Researcher: The target is a YgjP-like metallopeptidase domain-containing protein from Spirochaetia.

Target sequence: MKTQGKVASIPYTLERRRTSRLISVRVLGDGTVKVNAPYRVSVAAIERVLVSHQETLRQAISTQKMHLHTYQSGDTFLFGGKRYCLELKQGAKNSIAVIEERLVVTHVGKEAEALVVQHLVKTLYRQSVKARVEPLLSLWAKRLEVVQPPFSVRDSKSRWGSCSAKGRLNFSLRCQILDDRQLSYLVLHEMAHLVHFNHSKEFHALLALHMSPYKEIQASIFALQKESQLHF

Starting minibinder: MVFAVNGHLFIPVRLGSDDDDDDDVEEDLANAPLYPVELPFAGDDDEEFEEIEEDVEEAVEQYERTGDIEETLEDLKEKIAFGR

Folding the sequences together gives this model.
Amino acid sequence: MKTQGKVASIPYTLERRRTSRLISVRVLGDGTVKVNAPYRVSVAAIERVLVSHQETLRQAISTQKMHLHTYQSGDTFLFGGKRYCLELKQGAKNSIAVIEERLVVTHVGKEAEALVVQHLVKTLYRQSVKARVEPLLSLWAKRLEVVQPPFSVRDSKSRWGSCSAKGRLNFSLRCQILDDRQLSYLVLHEMAHLVHFNHSKEFHALLALHMSPYKEIQASIFALQKESQLHF
Amino acid sequence: MVFAVNGHLFIPVRLGSDDDDDDDVEEDLANAPLYPVELPFAGDDDEEFEEIEEDVEEAVEQYERTGDIEETLEDLKEKIAFGR
């Protein structure tokens, strides 16, 4: 059941959860606030939480509206671990090409629309991640002695990758930011879940066996998390 | 305890018992300490957000078992960023 509320000038929607142990306060991409809460938690308690953390919420709402790029010639994008320069030109068809260290976008109109350029860049990133991940899956499947799993590429802002309980892998198109060593580690990390579901000592021992030292590579990926979130 | 993951807040709700202190649950939730965690945000994808909620619930259980907030936050960061 969904209801609406407002407290401290912050409008929110409330959805009740039967089995959750959490109050979750989610700030959506459009800056709206969605609260999930167990039935036993009163609206008054929820609103006190929102008031107690209102400055954190206001900053998060403002941050969700931020964009890293204006999609003009001269913007730089991380691509395979290197900075590529965006170049816009007019032409017969909307398209994108990688030429040396440039992302060259051709647009039909006299002026490029930012959403059209963004779509083309994301399409390139998705295609590039898919092409780079496939051989790494084959490599790691052989080394881990597992069946090569199916995978998808999605526009995930929250995760670089994941492995479902059924063994399907997901990677963010934002993984195109990563260099080859970082991406190989990420693929290894997700595939290691086919052997050890949780991040146990055995899981980490498996990572160390196949890619030593893995901790420095993992740390370098973490250093890119903010760039990943804001990259588009 | 409040986990702040890139502006999303996750507040564990203490499970009640038959004791007399149930009336104070609402006040305790409002005064819970904040533990900011710099992780990728979920954006608008409901399925991803639910997965993050599950990871946070597991982190709460780990902290209740171990009492080690630094290890718990480090493990939570790995779970959210790389999946499980």
């Amino acid at each position: 059941m969904k209801t609406q509320g407002k407290v401290a000038s912050i409008p929110y929607t409330l959805e009740r959860r039967r089995t959750s142990r959490l109050i979750s306060v989610r700030v959506l991409g459009d800056g709206t606030v969605k609260v999930n809460a167990p039935y036993r938690v009163s609206v008054a308690a929820i609103e006190r939480v929102l008031v107690s953390h209102q400055e954190t919420l206001r900053q998060a709402i403002s941050t969700q509206k931020m964009h890293l790029h204006t999609y003009q010639s001269g913007d730089t994008f991380l691509f395979g671990g290197k900075r590529y320069c965006l170049e816009l030109k007019q032409g017969a068809k909307n398209s994108i090409a990688v030429i040396e260290e440039r992302l060259v976008v051709t647009h039909v109109g006299k002026e490029a629309e930012a959403l059209v350029v963004q779509h083309l860049v994301k399409t390139l990133y998705r295609q590039s991640v898919k092409a780079r991940v496939e051989p790494l899956l084959s490599l790691w499947a052989k080394r881990l002695e597992v069946v090569q799993p199916p995978f998808s590429v999605r526009d995930s802002k929250s995760r670089w990758g994941s492995c479902s309980a059924k063994g399907r892998l997901n990677f963010s198109l934002r993984c195109q930011i990563l260099d080859d060593r970082q991406l190989s580690y990420l693929v290894l990390h997700e595939m290691a879940h086919l052997v050890h579901f949780n991040h146990s000592k055995e899981f980490h021992a498996l990572l160390a066996l196949h890619m030593s030292p893995y901790k420095e590579i993992q740390a370098s990926i973490f250093a890119l998390q903010k760039e990943s979130q804001l990259h588009f | 305890m409040v986990f702040a993951v890139n502006g999303h807040l996750f507040i564990p709700v203490r499970l009640g018992s038959d004791d007399d202190d149930d009336d104070d649950v609402e006040e305790d939730l409002a005064n819970a300490p904040l533990y900011p965690v710099e992780l990728p945000f979920a954006g608008d994808d409901d399925e991803e957000f639910e997965e993050i909620e599950e990871d946070v619930e597991e982190a709460v259980e780990q902290y209740e078992r171990t009492g080690d907030i630094e290890e718990t936050l480090e493990d939570l960061k790995e779970k959210i960023a790389f999946g499980r």

Modeller: All structures and effects discussed here come from comparing computed models, not from measurements.

Researcher: What happens on changing binder alanine 42 to valine? This loop residue only grazes target Ser158.

Modeller: It is predicted to be tolerated, with no clear gain, so the starting sequence remains the working design. Valine brushes target Gln64 and Ser158, probably too lightly to matter.

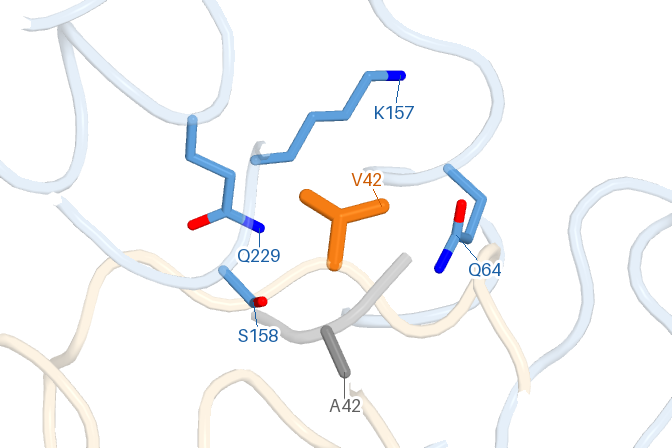
Alanine 42 to valine near target Gln64 and Ser158, with the old side chain gray, the new one orange and target residues blue. Only one of the repeated predictions is pictured each time, with dashes for its possible hydrogen bonds; only those that persist from model to model count as bonds in the text.

Researcher: And histidine 8 to asparagine, in the binder's second strand? Histidine lies against target Arg26 and Val27, hydrogen-bonding to the latter's backbone.

Modeller: This is predicted to strengthen binding and becomes the working design. Asparagine keeps the hydrogen bond and the Arg26 contact. A compact polar group may suffice here, though contacts also shift elsewhere, leaving the cause uncertain.

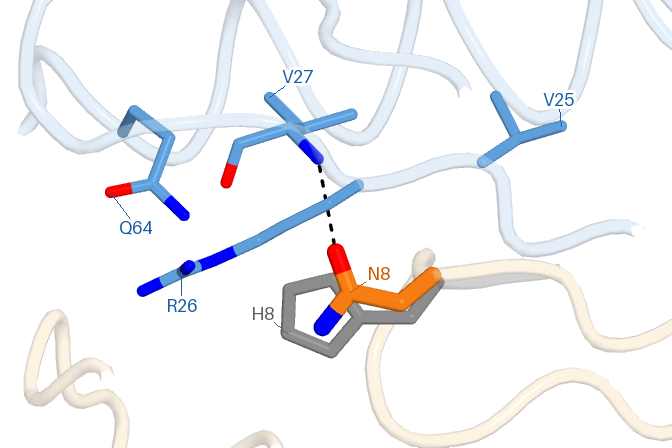
Histidine 8 to asparagine beside target Arg26 and Val27.

Researcher: What about valine 13 to tryptophan? Just past that strand, it bonds backbone to backbone with target Arg21 and nestles among Arg21, Ile23, Pro38 and Val41.

Modeller: The mutation is predicted to weaken binding. Tryptophan keeps the backbone bond but loses the packing against Arg21 and Ile23, suggesting it is too bulky for this niche.

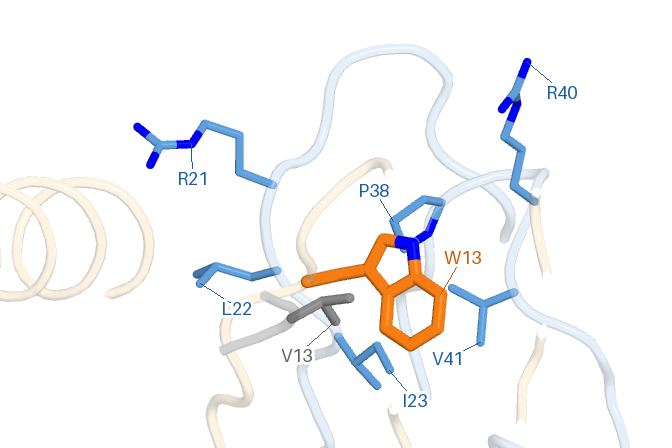
Valine 13 to tryptophan among target Arg21, Ile23, Pro38 and Val41.

Researcher: Glycine 83 to asparagine? Near the binder's tail, glycine forms a backbone hydrogen bond with target Gly161.

Modeller: That is predicted to diminish binding. Asparagine rests against target Arg159 and Ser162, and the bond disappears. Glycine probably allows a closer backbone approach.

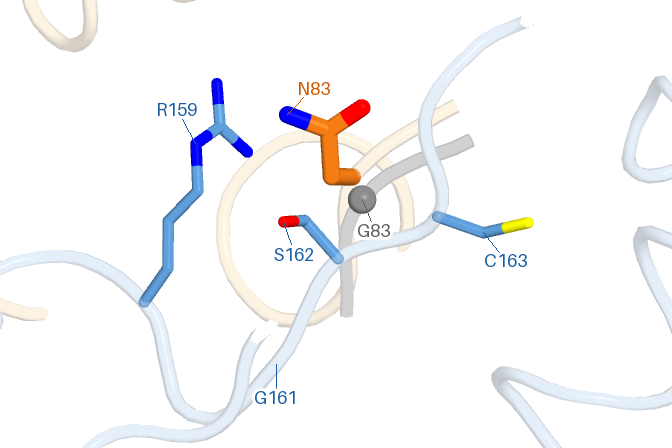
Glycine 83 to asparagine near target Arg159, Gly161 and Ser162.

Researcher: How does phenylalanine 41 to tyrosine fare? This loop ring contacts target Lys157, Trp160 and Arg174.

Modeller: It is predicted to be damaging. The ring now sits against target Gln64 and Gln229, so the added hydroxyl may not suit the former site. However, the phenylalanine also shifts between models.

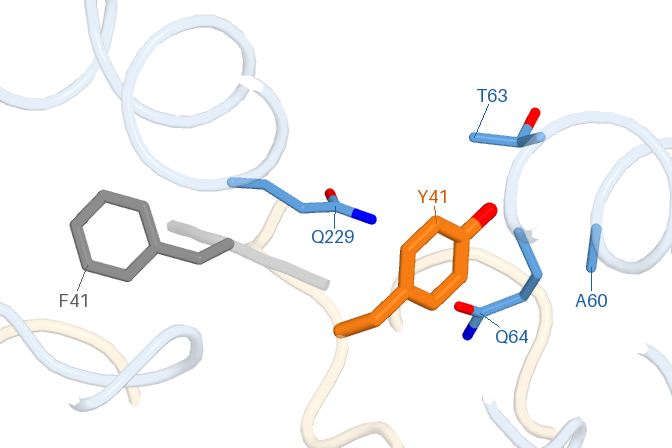
Phenylalanine 41 to tyrosine near target Gln64 and Gln229, with the old binder overlaid on the new pose.

Researcher: And phenylalanine 10 to leucine, in the second strand, where the ring covers target Ser24?

Modeller: Binding is predicted to weaken. Leucine still reaches Ser24, but neighboring binder Ile11 loses target Val49. The broader ring may help seat the strand.

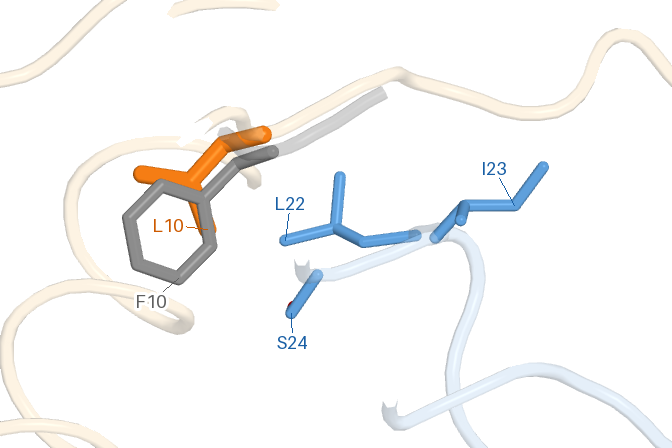
Phenylalanine 10 to leucine beside target Ser24.

Researcher: Suppose we combine valine 25 to alanine, alanine 42 to glutamate, glutamate 53 to aspartate and glutamate 78 to tryptophan. Binder Val25, in the first helix, touches target Val41 and Ala45, and Ala42 touches His231. Glu53, in the second helix, pairs with Arg17 and hydrogen-bonds to Ser24. Glu78, in the third, sits among His189, His199 and His204, bonding to the last.

Modeller: This mutant is predicted to weaken binding greatly. Ala25 has no stable contact, Glu42 only skims the target, and Asp53 keeps the salt bridge but loses Ser24. Trp78 leaves the histidines for target Gln218 and Phe222. Lost polar bonds and packing could both contribute, but no single mutation can be blamed.

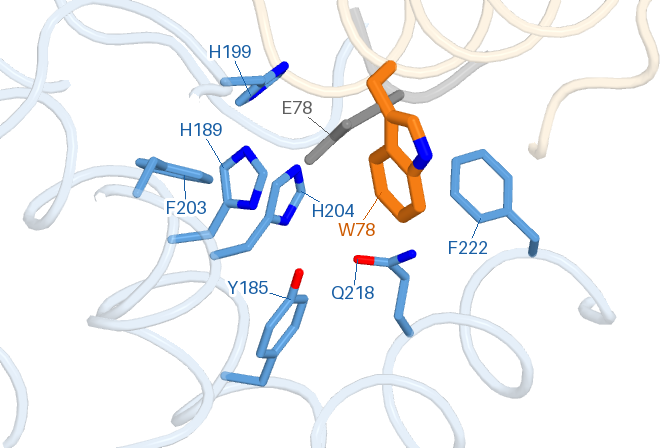
Glutamate 78 to tryptophan near target His189, His199, His204 and Phe222.

Researcher: What of leucine 9 to phenylalanine? This strand residue pairs with target Val25's backbone and leans on Val25, His53 and Leu57.

Modeller: It is predicted to diminish binding. The ring keeps those contacts and adds target Thr56, but binder Val2 loses target His53. Extra bulk may displace neighbors.

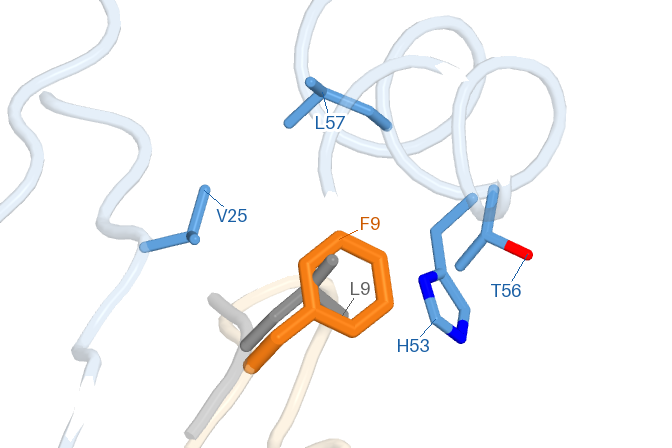
Leucine 9 to phenylalanine among target Val25, His53, Thr56 and Leu57.

Researcher: Proline 12 to methionine, where the strand rests on target Leu22?

Modeller: This is predicted to be damaging. Methionine contacts target Arg21 instead, and binder Asn8 and Ile11 lose some packing. Proline's rigidity plausibly holds the strand in place.

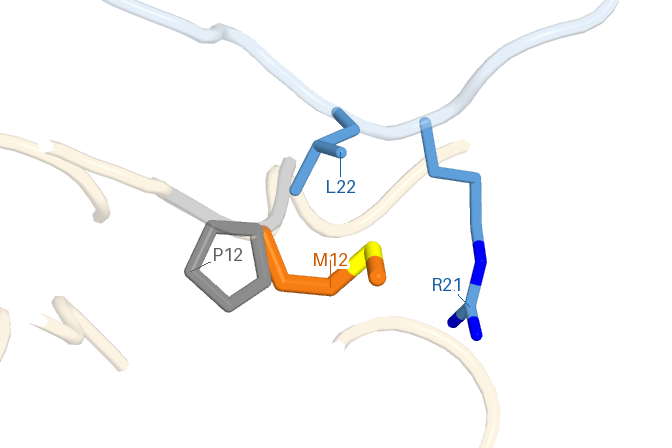
Proline 12 to methionine beside target Arg21 and Leu22.

Researcher: Now consider glutamate 53 to arginine, aspartate 55 to glutamate, glutamate 64 to alanine and glutamate 78 to isoleucine. The first three, in the second helix, form salt bridges with target Arg17, Arg159 and Arg21, respectively. Binder Glu78 meets the histidines.

Modeller: Together they are predicted to weaken binding. Glu55 keeps its bridge, but Arg53 puts positive charge beside target Arg17, Ala64 loses contact, and Ile78 touches His199 and Phe222 without bonding to His204. Poorer charge matching is a likely cause, though the effects are inseparable.

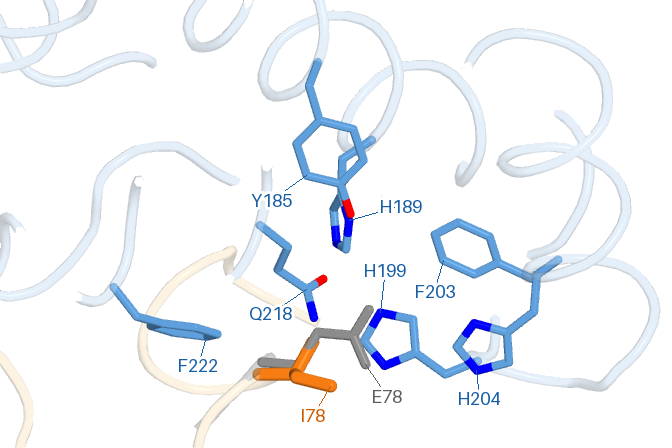
Glutamate 78 to isoleucine near target His199, His204 and Phe222.

Researcher: And aspartate 22 to alanine, in a loop that hydrogen-bonds to target Ser42's backbone?

Modeller: It is predicted to be tolerated, and the working design stays unchanged. Alanine merely brushes target Ser42, Ala44 and Ala45, so that bond seems dispensable.

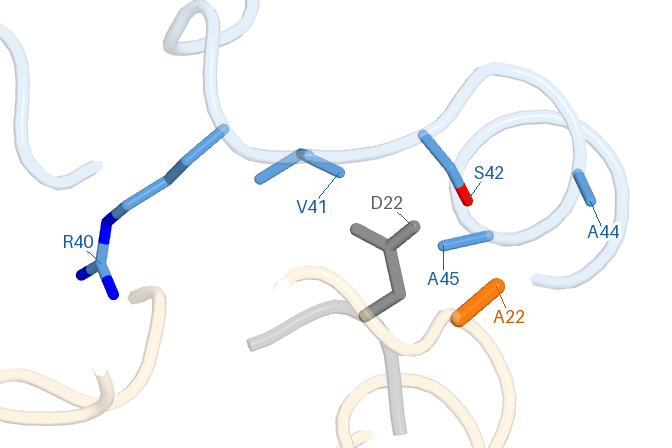
Aspartate 22 to alanine near target Ser42, Ala44 and Ala45.

Researcher: What about leucine 15 to tyrosine, leucine 29 to phenylalanine, glutamate 53 to arginine and arginine 84 to alanine? Binder Leu15, in a loop, touches target Arg21, and Leu29, in the first helix, touches Val49. Glu53 pairs with Arg17, while terminal Arg84 lightly contacts Cys163, Ser164, His193 and Phe197.

Modeller: The combination is predicted to diminish binding. Phe29 adds target Ile23 and Ala45, and Ala84 settles against His193 and Phe197, but Tyr15 only grazes Arg40. Arg53 again faces target Arg17, making repulsion a suspect, although that mutation never appears alone.

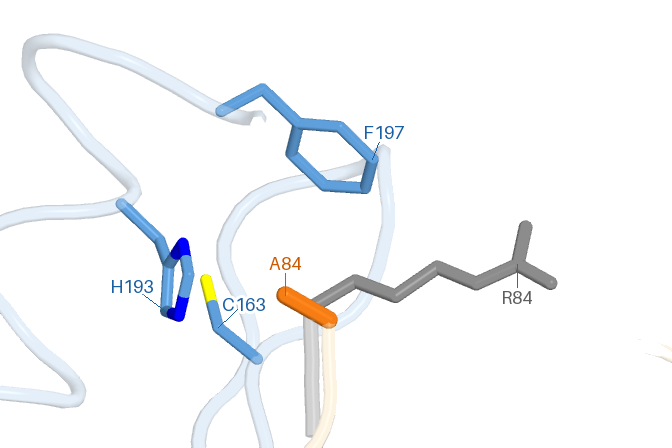
Arginine 84 to alanine near target Cys163, His193 and Phe197.

Researcher: Leucine 39 to alanine? This loop residue hardly reaches target Ser158 and Gln225.

Modeller: It is predicted to boost binding and joins Asn8 in the working design. Alanine's own contacts remain faint, while binder Lys77 gains target Phe222. The contacts don't clearly explain the improvement.

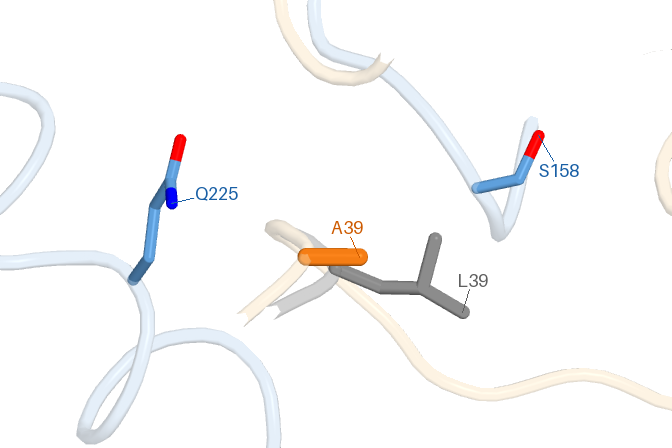
Leucine 39 to alanine near target Ser158 and Gln225.

Researcher: How about isoleucine 80 to valine, in the third helix, whose backbone bonds to target Arg159?

Modeller: Binding is predicted to be about the same, so isoleucine stays. Valine only skims target Ser158 and Arg159, suggesting the bond contributes little.

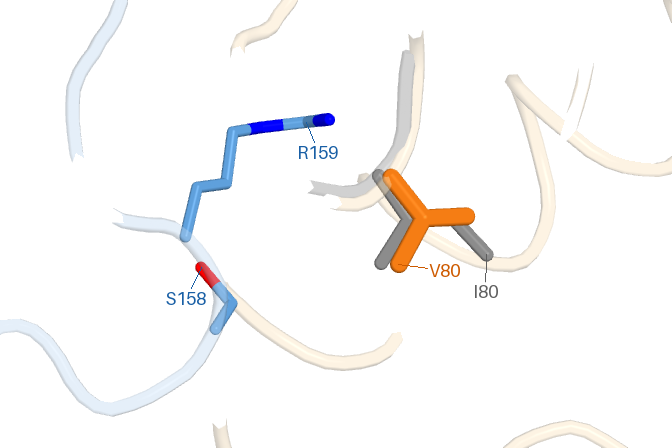
Isoleucine 80 to valine beside target Ser158 and Arg159.

Researcher: And lysine 77 to threonine, where that helix meets target Phe222?

Modeller: This is predicted to be neutral and is not kept. Threonine also contacts Phe222, so lysine's length and charge appear unnecessary.

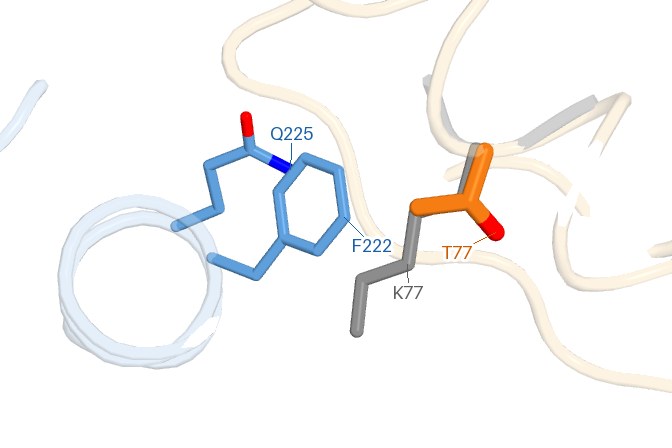
Lysine 77 to threonine beside target Phe222.

Researcher: Consider isoleucine 11 to valine, arginine 14 to proline, valine 25 to tyrosine and alanine 42 to valine. Binder Ile11 pairs with target Ile23's backbone and touches Ile23 and Val49. The others make glancing contacts: Arg14 with Arg40, Val25 with Val41, and Ala42 with Gln64, Lys157 and Gln229.

Modeller: This mutant is predicted to be advantageous, and all four mutations are kept. Val11 retains Ile23 but loses Val49, and Val42 stays peripheral. Pro14's backbone hydrogen-bonds to target Arg40, while Tyr25 bonds to that arginine's backbone. This anchoring may explain the gain, but only Val42 appears alone, with no clear effect in the starting design.

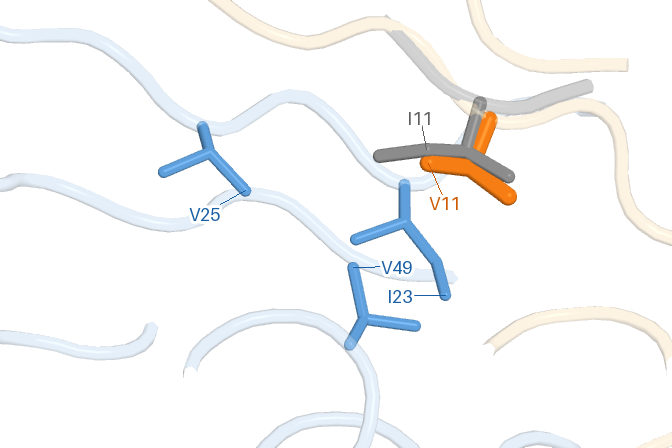
Isoleucine 11 to valine near target Ile23, Val25 and Val49.

Researcher: Which design is best overall?

Modeller: That one, carrying Asn8, Val11, Pro14, Tyr25, Ala39 and Val42. It is predicted to bind far better than the start, with a confidently modelled interface.

Final sequence: MVFAVNGNLFVPVPLGSDDDDDDDYEEDLANAPLYPVEAPFVGDDDEEFEEIEEDVEEAVEQYERTGDIEETLEDLKEKIAFGR

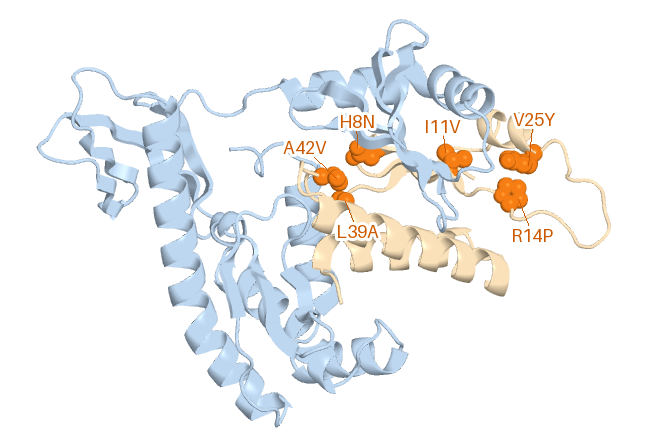
The final complex, with the target pale blue, the binder pale orange and changed side chains as orange spheres.

Researcher: What does this target want from a binder?

Modeller: The predictions favor a strand paired with the target's backbone from Arg21 to Val25, carrying binder Asn8, Leu9, Phe10, Pro12 and Val13. Larger side chains at 9 and 13 are disfavored, as is leucine at 10. Hydrogen bonds around target Arg40 may help.

Acidic binder residues Asp46, Glu51, Glu53 and Asp55 complement target Arg26, Arg159 and Arg17, and Glu78 suits the histidine cluster. Reversing or removing the charge at 53 or 78 looks risky, though the evidence comes from combined mutations. Binder Phe82, never varied, sits among target Trp160, Leu186, Ile221 and Phe222. The models prefer glycine at binder position 83, phenylalanine over tyrosine at 41 and a small side chain at 39, while positions 22, 42, 77 and 80 tolerate some change.